# Editing a helical minibinder against a cyclophilin-like protein

The target is a cyclophilin-like protein from Bacillales: MIPIHIIVGGSTFTATLNNNETTQALIAQFPMTIQMKELNGLEKYNDLPEELPAASTERPETIHAGEIMSWSGNTLVLFYQTFSNSYGGYVLLGSVDDPSNLAATLGSGHVQVTWSLAE

The starting design is a 94-residue minibinder: SERKERFFESLVEFLRFLFEKFDEDEGIERLSKFLKKNGVPQEDRQPFYKAFLKGFRKFLRKGKSEEEREEIFEELVEEIKEIVEAMVEEARRR

The predicted pose of the binder on its target:
Amino acid sequence: MIPIHIIVGGSTFTATLNNNETTQALIAQFPMTIQMKELNGLEKYNDLPEELPAASTERPETIHAGEIMSWSGNTLVLFYQTFSNSYGGYVLLGSVDDPSNLAATLGSGHVQVTWSLAE
Amino acid sequence: SERKERFFESLVEFLRFLFEKFDEDEGIERLSKFLKKNGVPQEDRQPFYKAFLKGFRKFLRKGKSEEEREEIFEELVEEIKEIVEAMVEEARRR
């Protein structure tokens, strides 16, 4: 398990990533400060410059607030609502440890987010 | 039904317009307004956005011929058909 920080404005969220080829490719790009785009009140996302390798993808029946996924090869996704999902192409990377204030902190629009390894 | 068919056909025409005229961000914003105007609840919109993003990114990849772009759009149309059918079935169940 790989501890990371997700920093939004003045707030730091701790999160935990699985340890696999996909997450290793992601953290190789850390630290990074990127604009995360809003989608549908459910997620923020960013299209990374390089594909994240994965052996397989999933179509989870429920996505939970705080889950961190890649989608369609190179899209980093941070979900901040729990919802019934019908789409595939996801790889679960990890989750925010305590997502209770995540939605409020991320806000309703596009937002800058810093992703870093926890020290 | 005729209403489902008219919505589907209207959406397909609108998606082609989006692919031709706008970038990804503007496309999502305009698609959001289209779905809202046509009475699609927020909870049903997510698959439409994902299908749009997937198709749009394939469509814009360098080196694609016009024929390859049409094939990509046809794949999107089939995906949209399935999404609309699933949405109508789910709404009937509610």

The site spans target strands bearing Lys37, Leu39, Leu42, Glu43, Tyr45, Asp47 and Trp71, and loops bearing Asn40, Phe83 and Tyr87. The binder meets it mainly through helix 3, with helices 2 and 4 contributing. All structures and binding effects here are computed, and none has been measured. Each round is compared with the parent sequence, the best design up to that point.

## Round 1: I28L, Q46M, A51N and L53I

The I28L/Q46M/A51N/L53I variant shows much poorer predicted binding. It yields no reliable complex, so only the parent's contacts can be interpreted. Binder Gln46 hydrogen-bonds to target Asn40 and Glu43, a role methionine is ill suited to fill. The other edits reshape side chains resting on target Leu39, Tyr87 and Trp71, and any could contribute.

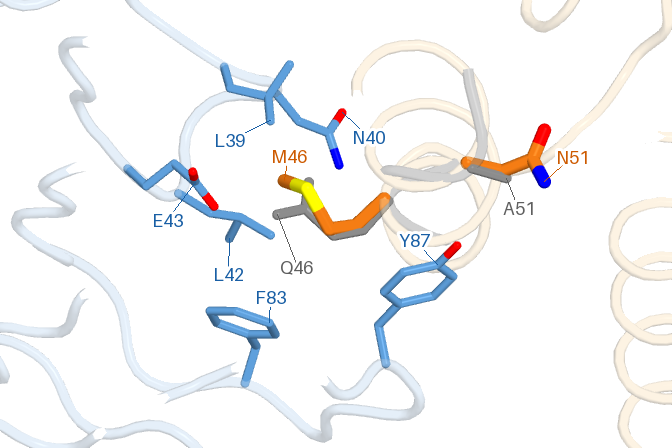
Q46M and A51N overlaid on the parent's pose near target Asn40, Glu43 and Tyr87, with old side chains gray, new ones orange and target residues blue. In every panel, a dashed line is a polar contact in that particular model; the discussion ignores those that don't recur across predictions.

## Round 2: D25A, Q46L, L53F and E79D

The binder bearing D25A, Q46L, L53F and E79D is predicted to engage the target far less tightly than the parent sequence does. Its placement is uncertain. Alanine cannot keep binder Asp25's salt bridge to target Lys37, and leucine again removes the hydrogen-bonding amide at binder position 46. Both are plausible costs.

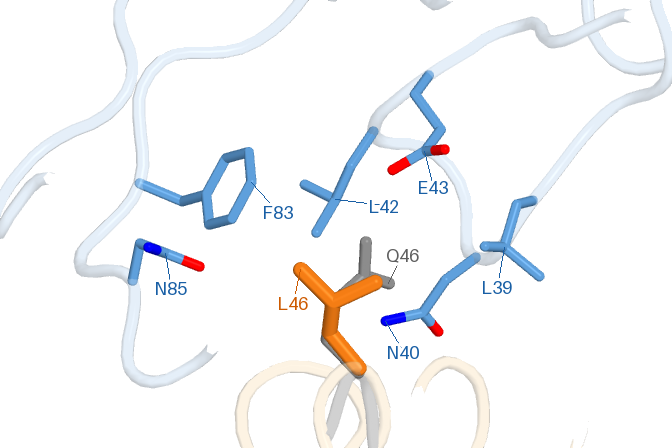
Q46L overlaid on the parent's pose near target Asn40, Leu42 and Glu43.

## Round 3: D25L, Y49T, K50R and R57D

The computed effect of D25L, Y49T, K50R and R57D on binding is strongly unfavorable. No dependable pose emerges. Binder Arg57 pairs with target Asp47, so an aspartate here would probably be repelled. D25L removes the partner of target Lys37, and Y49T shrinks the side chain covering target Leu39. K50R conserves charge, and its effect is hidden among the others.

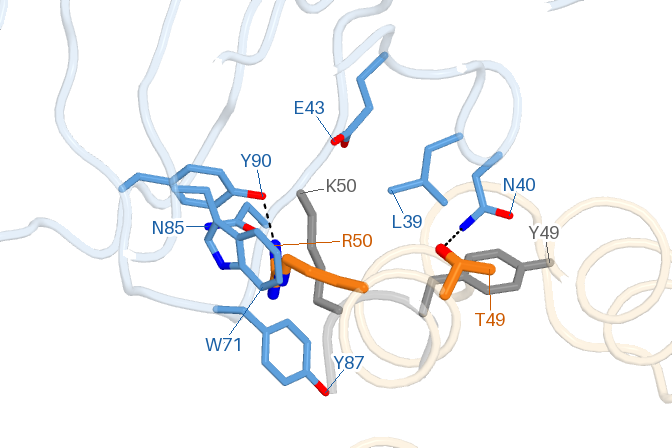
K50R and Y49T near target Leu39, Asn40, Glu43 and Trp71.

## Round 4: E24D, I28Q, Y49K and K54R

What E24D, I28Q, Y49K and K54R do to predicted binding is weaken it greatly. The complex cannot be modelled with confidence. Binder Ile28 and Tyr49 both lie against target Leu39, and their replacements offer polar or charged groups to this hydrophobic residue. That mismatch seems a likelier cause than the two edits that preserve charge.

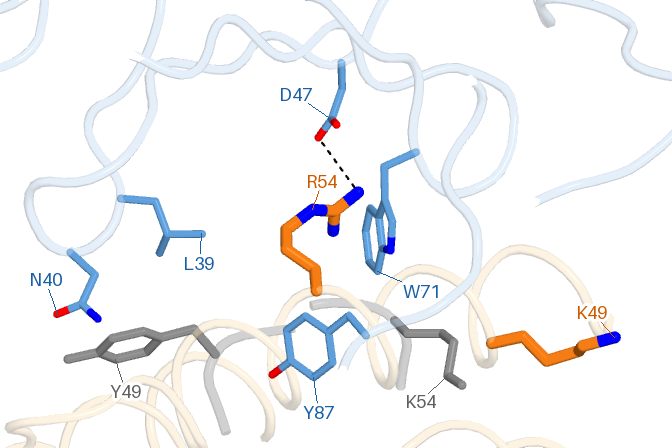
K54R and Y49K near target Leu39, Asn40, Trp71 and Tyr87.

## Round 5: P41S, K50R, K54F and R57K

The P41S/K50R/K54F/R57K variant shows better predicted binding and becomes the parent sequence. Binder Arg50 retains the lysine's contacts, including the salt bridge to target Glu43. Binder Phe54 gives up a hydrogen bond to target Tyr87 but sets an aromatic ring against target Trp71, a good chemical match.

Binder Lys57 lacks the arginine's salt bridge to target Asp47 in this model, but keeps the hydrogen bond to Thr75 and adds contacts with Trp71, Ser72 and Asn74. Elsewhere, binder Glu24 gains target Lys37 and Tyr45, and binder Glu43 meets target Phe83. Ser41, in a binder loop, makes no lasting contact. The gain cannot be assigned to one edit.

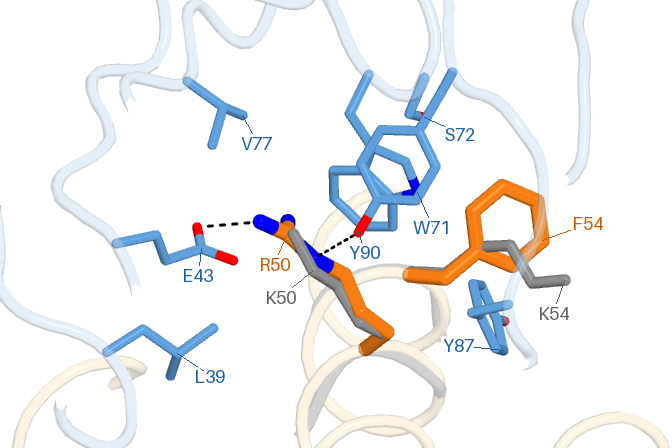
K50R and K54F near target Glu43, Trp71, Tyr87 and Tyr90.

## Round 6: F14L, I28V, Y49L and E68A

The binder bearing F14L, I28V, Y49L and E68A is predicted to engage the target more tightly than the parent sequence does, and replaces it. Binder Val28 still touches target Leu39, and binder Leu49 still covers Leu39 and Asn40, so smaller hydrophobic groups appear sufficient. Binder positions 14 and 68 make no persistent target contact.

Binder Arg45 gains a hydrogen bond to target Asn40, and binder Arg61 one to the target Ser72 backbone. Binder Glu43 trades a backbone hydrogen bond with target Ser84 for packing against it. The binder may sit a little differently, though which edit is responsible is unknown.

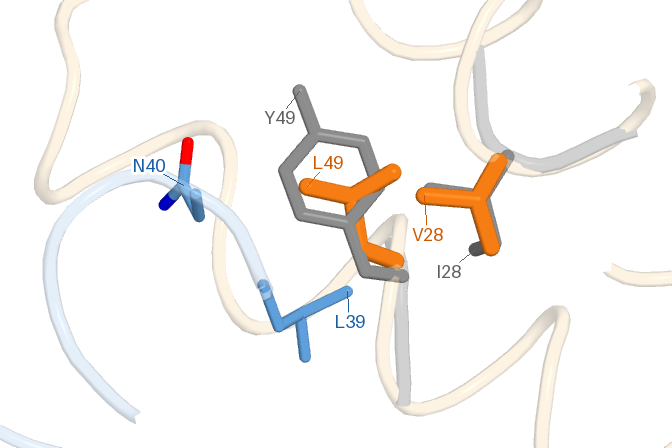
Y49L and I28V near target Leu39 and Asn40.

## Round 7: P47A, F54K, K57R and E79D

The computed effect of P47A, F54K, K57R and E79D on binding is strongly unfavorable. Binder positions 54 and 57 return to their starting residues. Lys54 still touches target Trp71, but Arg57 loses Trp71, Ser72 and Asn74, and binder Arg61 releases target Ser72. Binder Asp79 keeps its hydrogen bond to target Tyr87 without the packing. The result suggests that the Phe54/Lys57 pair is valuable, without isolating it.

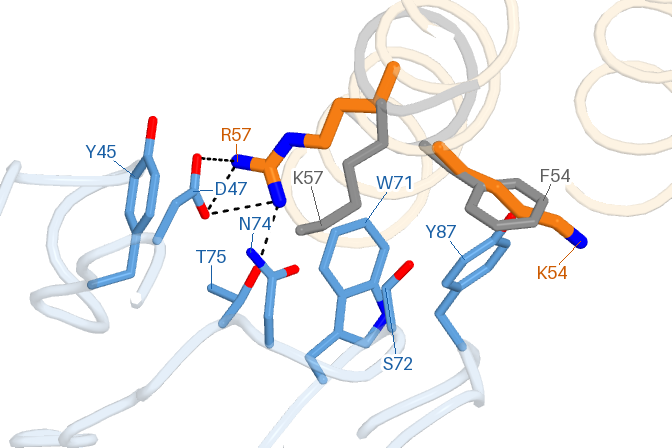
K57R and F54K near target Asp47, Trp71, Ser72 and Asn74.

## Round 8: E24K, L53F, K57V and E79N

What E24K, L53F, K57V and E79N do to predicted binding is weaken it sharply. In the parent, binder Lys57 now forms a salt bridge with target Asp47 as well as hydrogen bonds to Asn74 and Thr75. Valine keeps only the Trp71 contact. Binder Lys24 pairs with target Asp47 but abandons Lys37 and Tyr45, while binder Asn79 leaves target Tyr87. Binder Phe53 keeps the leucine's partners, so the lost polar contacts are the more evident explanation.

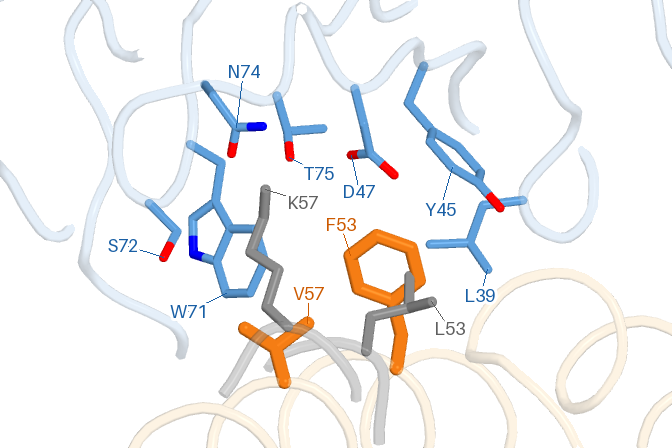
L53F and K57V near target Tyr45, Asp47, Trp71 and Thr75.

## Round 9: E24R, V28G, P47M and A51G

The E24R/V28G/P47M/A51G variant shows much poorer predicted binding. Binder Arg24 pairs with target Asp47 but brings positive charge close to target Lys37. Binder Gly28 and Leu49 both lose target Leu39, and binder Gly51 only grazes target Tyr87. Glycines may also destabilize the helices. New packing by binder Met47 on target Ser86 and Tyr87 evidently does not compensate.

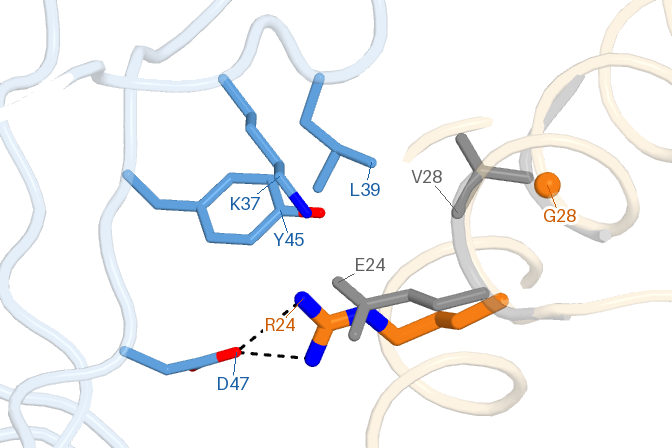
E24R and V28G near target Lys37, Leu39, Tyr45 and Asp47.

## Round 10: E43D, R50I, A51G and F54L

The binder bearing E43D, R50I, A51G and F54L is predicted to engage the target far less tightly than the parent sequence does. No trustworthy pose results. Binder Arg50 pairs with target Glu43 while lying against Trp71 and Tyr87, and isoleucine has neither its charge nor its reach. The smaller residues at binder positions 51 and 54 may further reduce coverage of those rings.

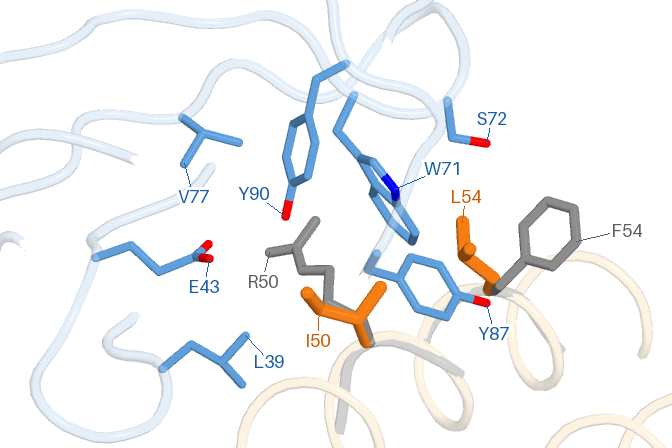
R50I and F54L overlaid on the parent's pose near target Glu43, Trp71 and Tyr87.

## Round 11: L11A, V40I, P47A and F48L

The computed effect of L11A, V40I, P47A and F48L on binding is unfavorable. Binder position 47 only brushes target Ser86 and Tyr87, before and after, and the other three make no stable target contact. Binder Arg61 loses side-chain hydrogen bonds to target Ser72 and Asn74. Direct contacts at the edited positions do not explain the decline, which may reflect altered packing within the binder.

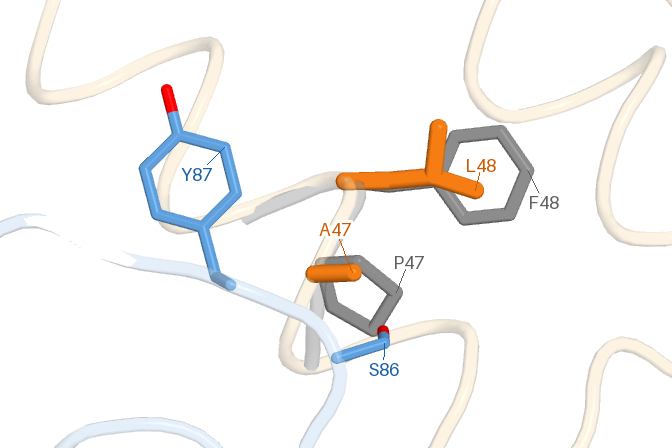
P47A and F48L with target Ser86 and Tyr87.

## Round 12: D25E, Q46S, P47Q and E79D

What D25E, Q46S, P47Q and E79D do to predicted binding is weaken it substantially. Binder Ser46 still hydrogen-bonds to target Asn40 but loses Glu43, Leu42 and Phe83, presumably because it is too short. Binder Glu25 leaves target Lys37 for His110, and binder Asp79 loses target Tyr87, although binder Gln47 now rests on it. Preserving charge or polarity seems insufficient when side-chain length changes.

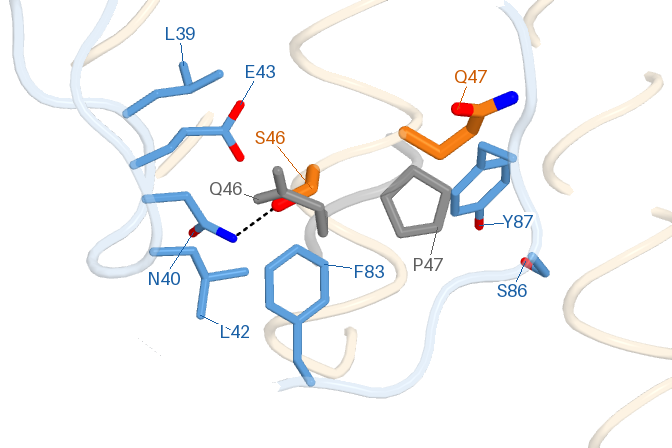
Q46S and P47Q near target Asn40, Glu43, Phe83 and Tyr87.

## Round 13: E43D, L53V, F54L and R61K

The E43D/L53V/F54L/R61K variant shows much poorer predicted binding. Binder Leu53 spans target Leu39, Tyr45 and Trp71, whereas valine reaches only Tyr45. Binder Lys61 keeps none of the arginine's links to target Glu51, Ser72 and Asn74, perhaps because it lacks the broad guanidinium group. Binder Leu54 remains on target Trp71 and binder Asp43 on target Phe83, but binder Lys57 loses Trp71 and Ser72.

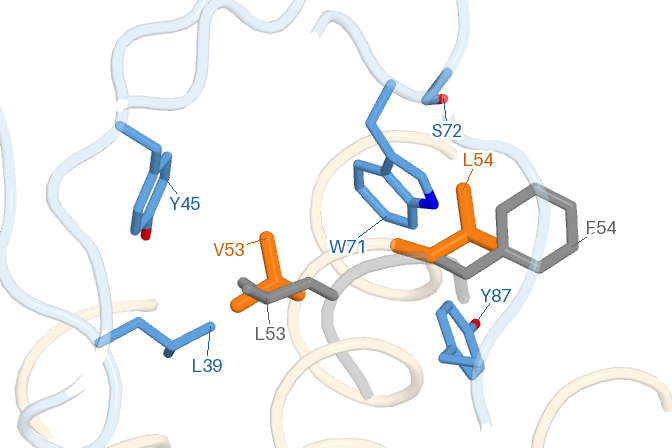
L53V and F54L near target Leu39, Tyr45 and Trp71.

## Round 14: E43K, R45M, R50D and F54V

The binder bearing E43K, R45M, R50D and F54V is predicted to engage the target far less tightly than the parent sequence does. Its position on the target is unresolved. R50D would put negative charge beside target Glu43, a likely penalty. R45M removes a hydrogen-bonding partner of target Asn40, and F54V leaves less surface for target Trp71.

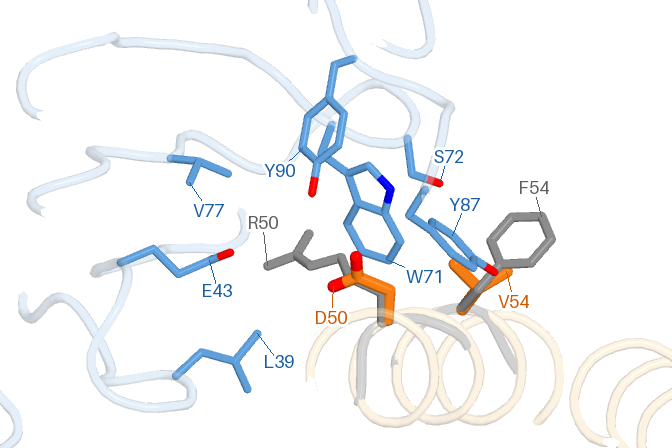
R50D and F54V overlaid on the parent's pose near target Glu43 and Trp71.

## Round 15: R45E, P47E, L49M and R50Q

The computed effect of R45E, P47E, L49M and R50Q on binding is strongly unfavorable. The model settles on no convincing complex. Glutamine at binder position 50 cannot form the salt bridge with target Glu43. The two added glutamates also make helix 3 more negative near this acidic residue, which may compound the loss.

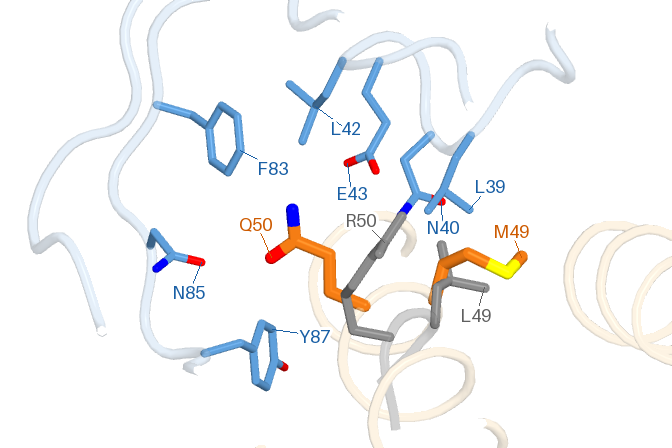
R50Q and L49M near target Leu39, Asn40, Glu43 and Tyr87.

## Round 16: E43Y, R50E, L53R and R61N

What E43Y, R50E, L53R and R61N do to predicted binding is weaken it greatly. No credible pose is obtained. R50E reverses the charge facing target Glu43, and R61N removes the charge paired with target Glu51. L53R directs a charged group at the hydrophobic patch of target Leu39, Tyr45 and Trp71. Any of these could disrupt the interface.

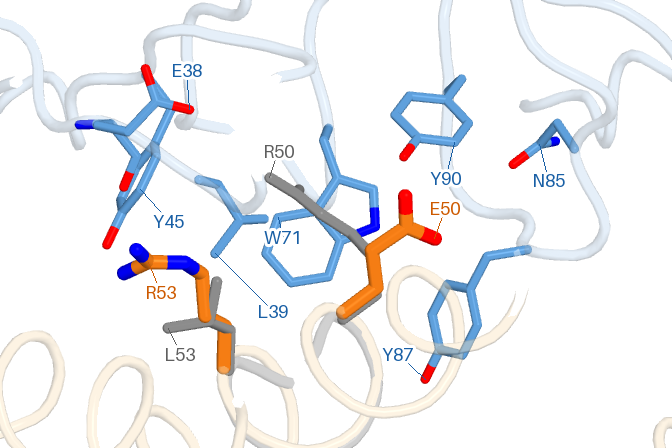
R50E and L53R overlaid on the parent's pose near target Leu39, Tyr45 and Trp71.

## Round 17: E24T, R45W, R50Y and K57Y

The E24T/R45W/R50Y/K57Y variant shows much poorer predicted binding. The binder again has no well-defined placement. The edits remove the charges that pair with target Lys37, Glu43 and Asp47. Although the site is rich in aromatic residues, added rings apparently cannot replace these interactions, and may also crowd the interface.

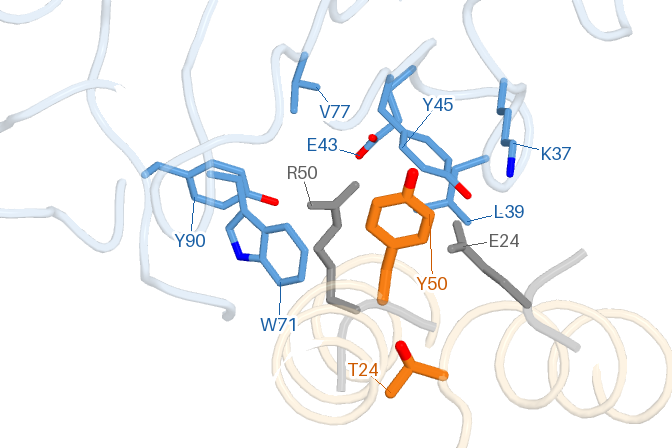
R50Y and E24T overlaid on the parent's pose near target Lys37, Glu43 and Tyr45.

## Final design and requirements of the site

The best design comes from round 6 and is predicted to bind far better than the start, with a confidently modelled interface. It carries F14L, I28V, P41S, Y49L, K50R, K54F, R57K and E68A.

Final sequence: SERKERFFESLVELLRFLFEKFDEDEGVERLSKFLKKNGVSQEDRQPFLRAFLFGFKKFLRKGKSEEAREEIFEELVEEIKEIVEAMVEEARRR

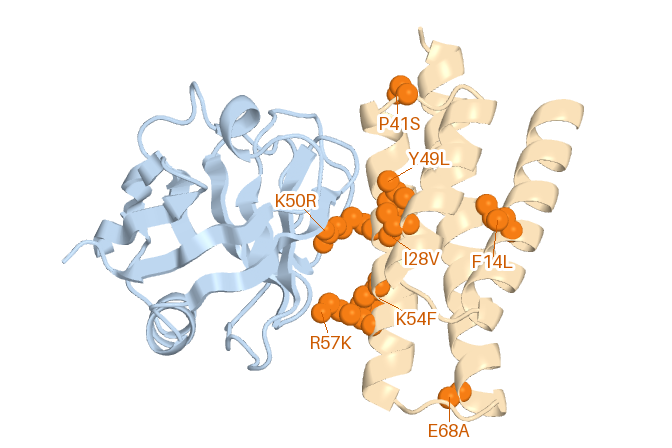
The final complex, with the target pale blue, the binder pale orange and side chains that differ from the start as orange spheres.

Because edits always come in groups, individual preferences are inferences. The predictions favor a hydrophobic center, with binder Val28, Leu49 and Leu53 over target Leu39, binder Leu53 and Phe54 against target Trp71, and binder Ala51 against target Tyr87.

Around this center, they favor long basic side chains. Binder Arg50 pairs with target Glu43, binder Lys57 with target Asp47, and binder Arg61 with target Glu51, each also touching neighboring residues. Binder Glu24 and Asp25 supply negative charge to target Lys37. Binder Gln42, Arg45 and Gln46 hydrogen-bond to target Asn40, and binder Glu79 to target Tyr87.

The predictions argue against removing or reversing these charges, especially at binder position 50, and against polar residues or glycine over target Leu39. They also disfavor shortening binder residues 46, 53 and 79, where reach appears to matter as much as chemical class.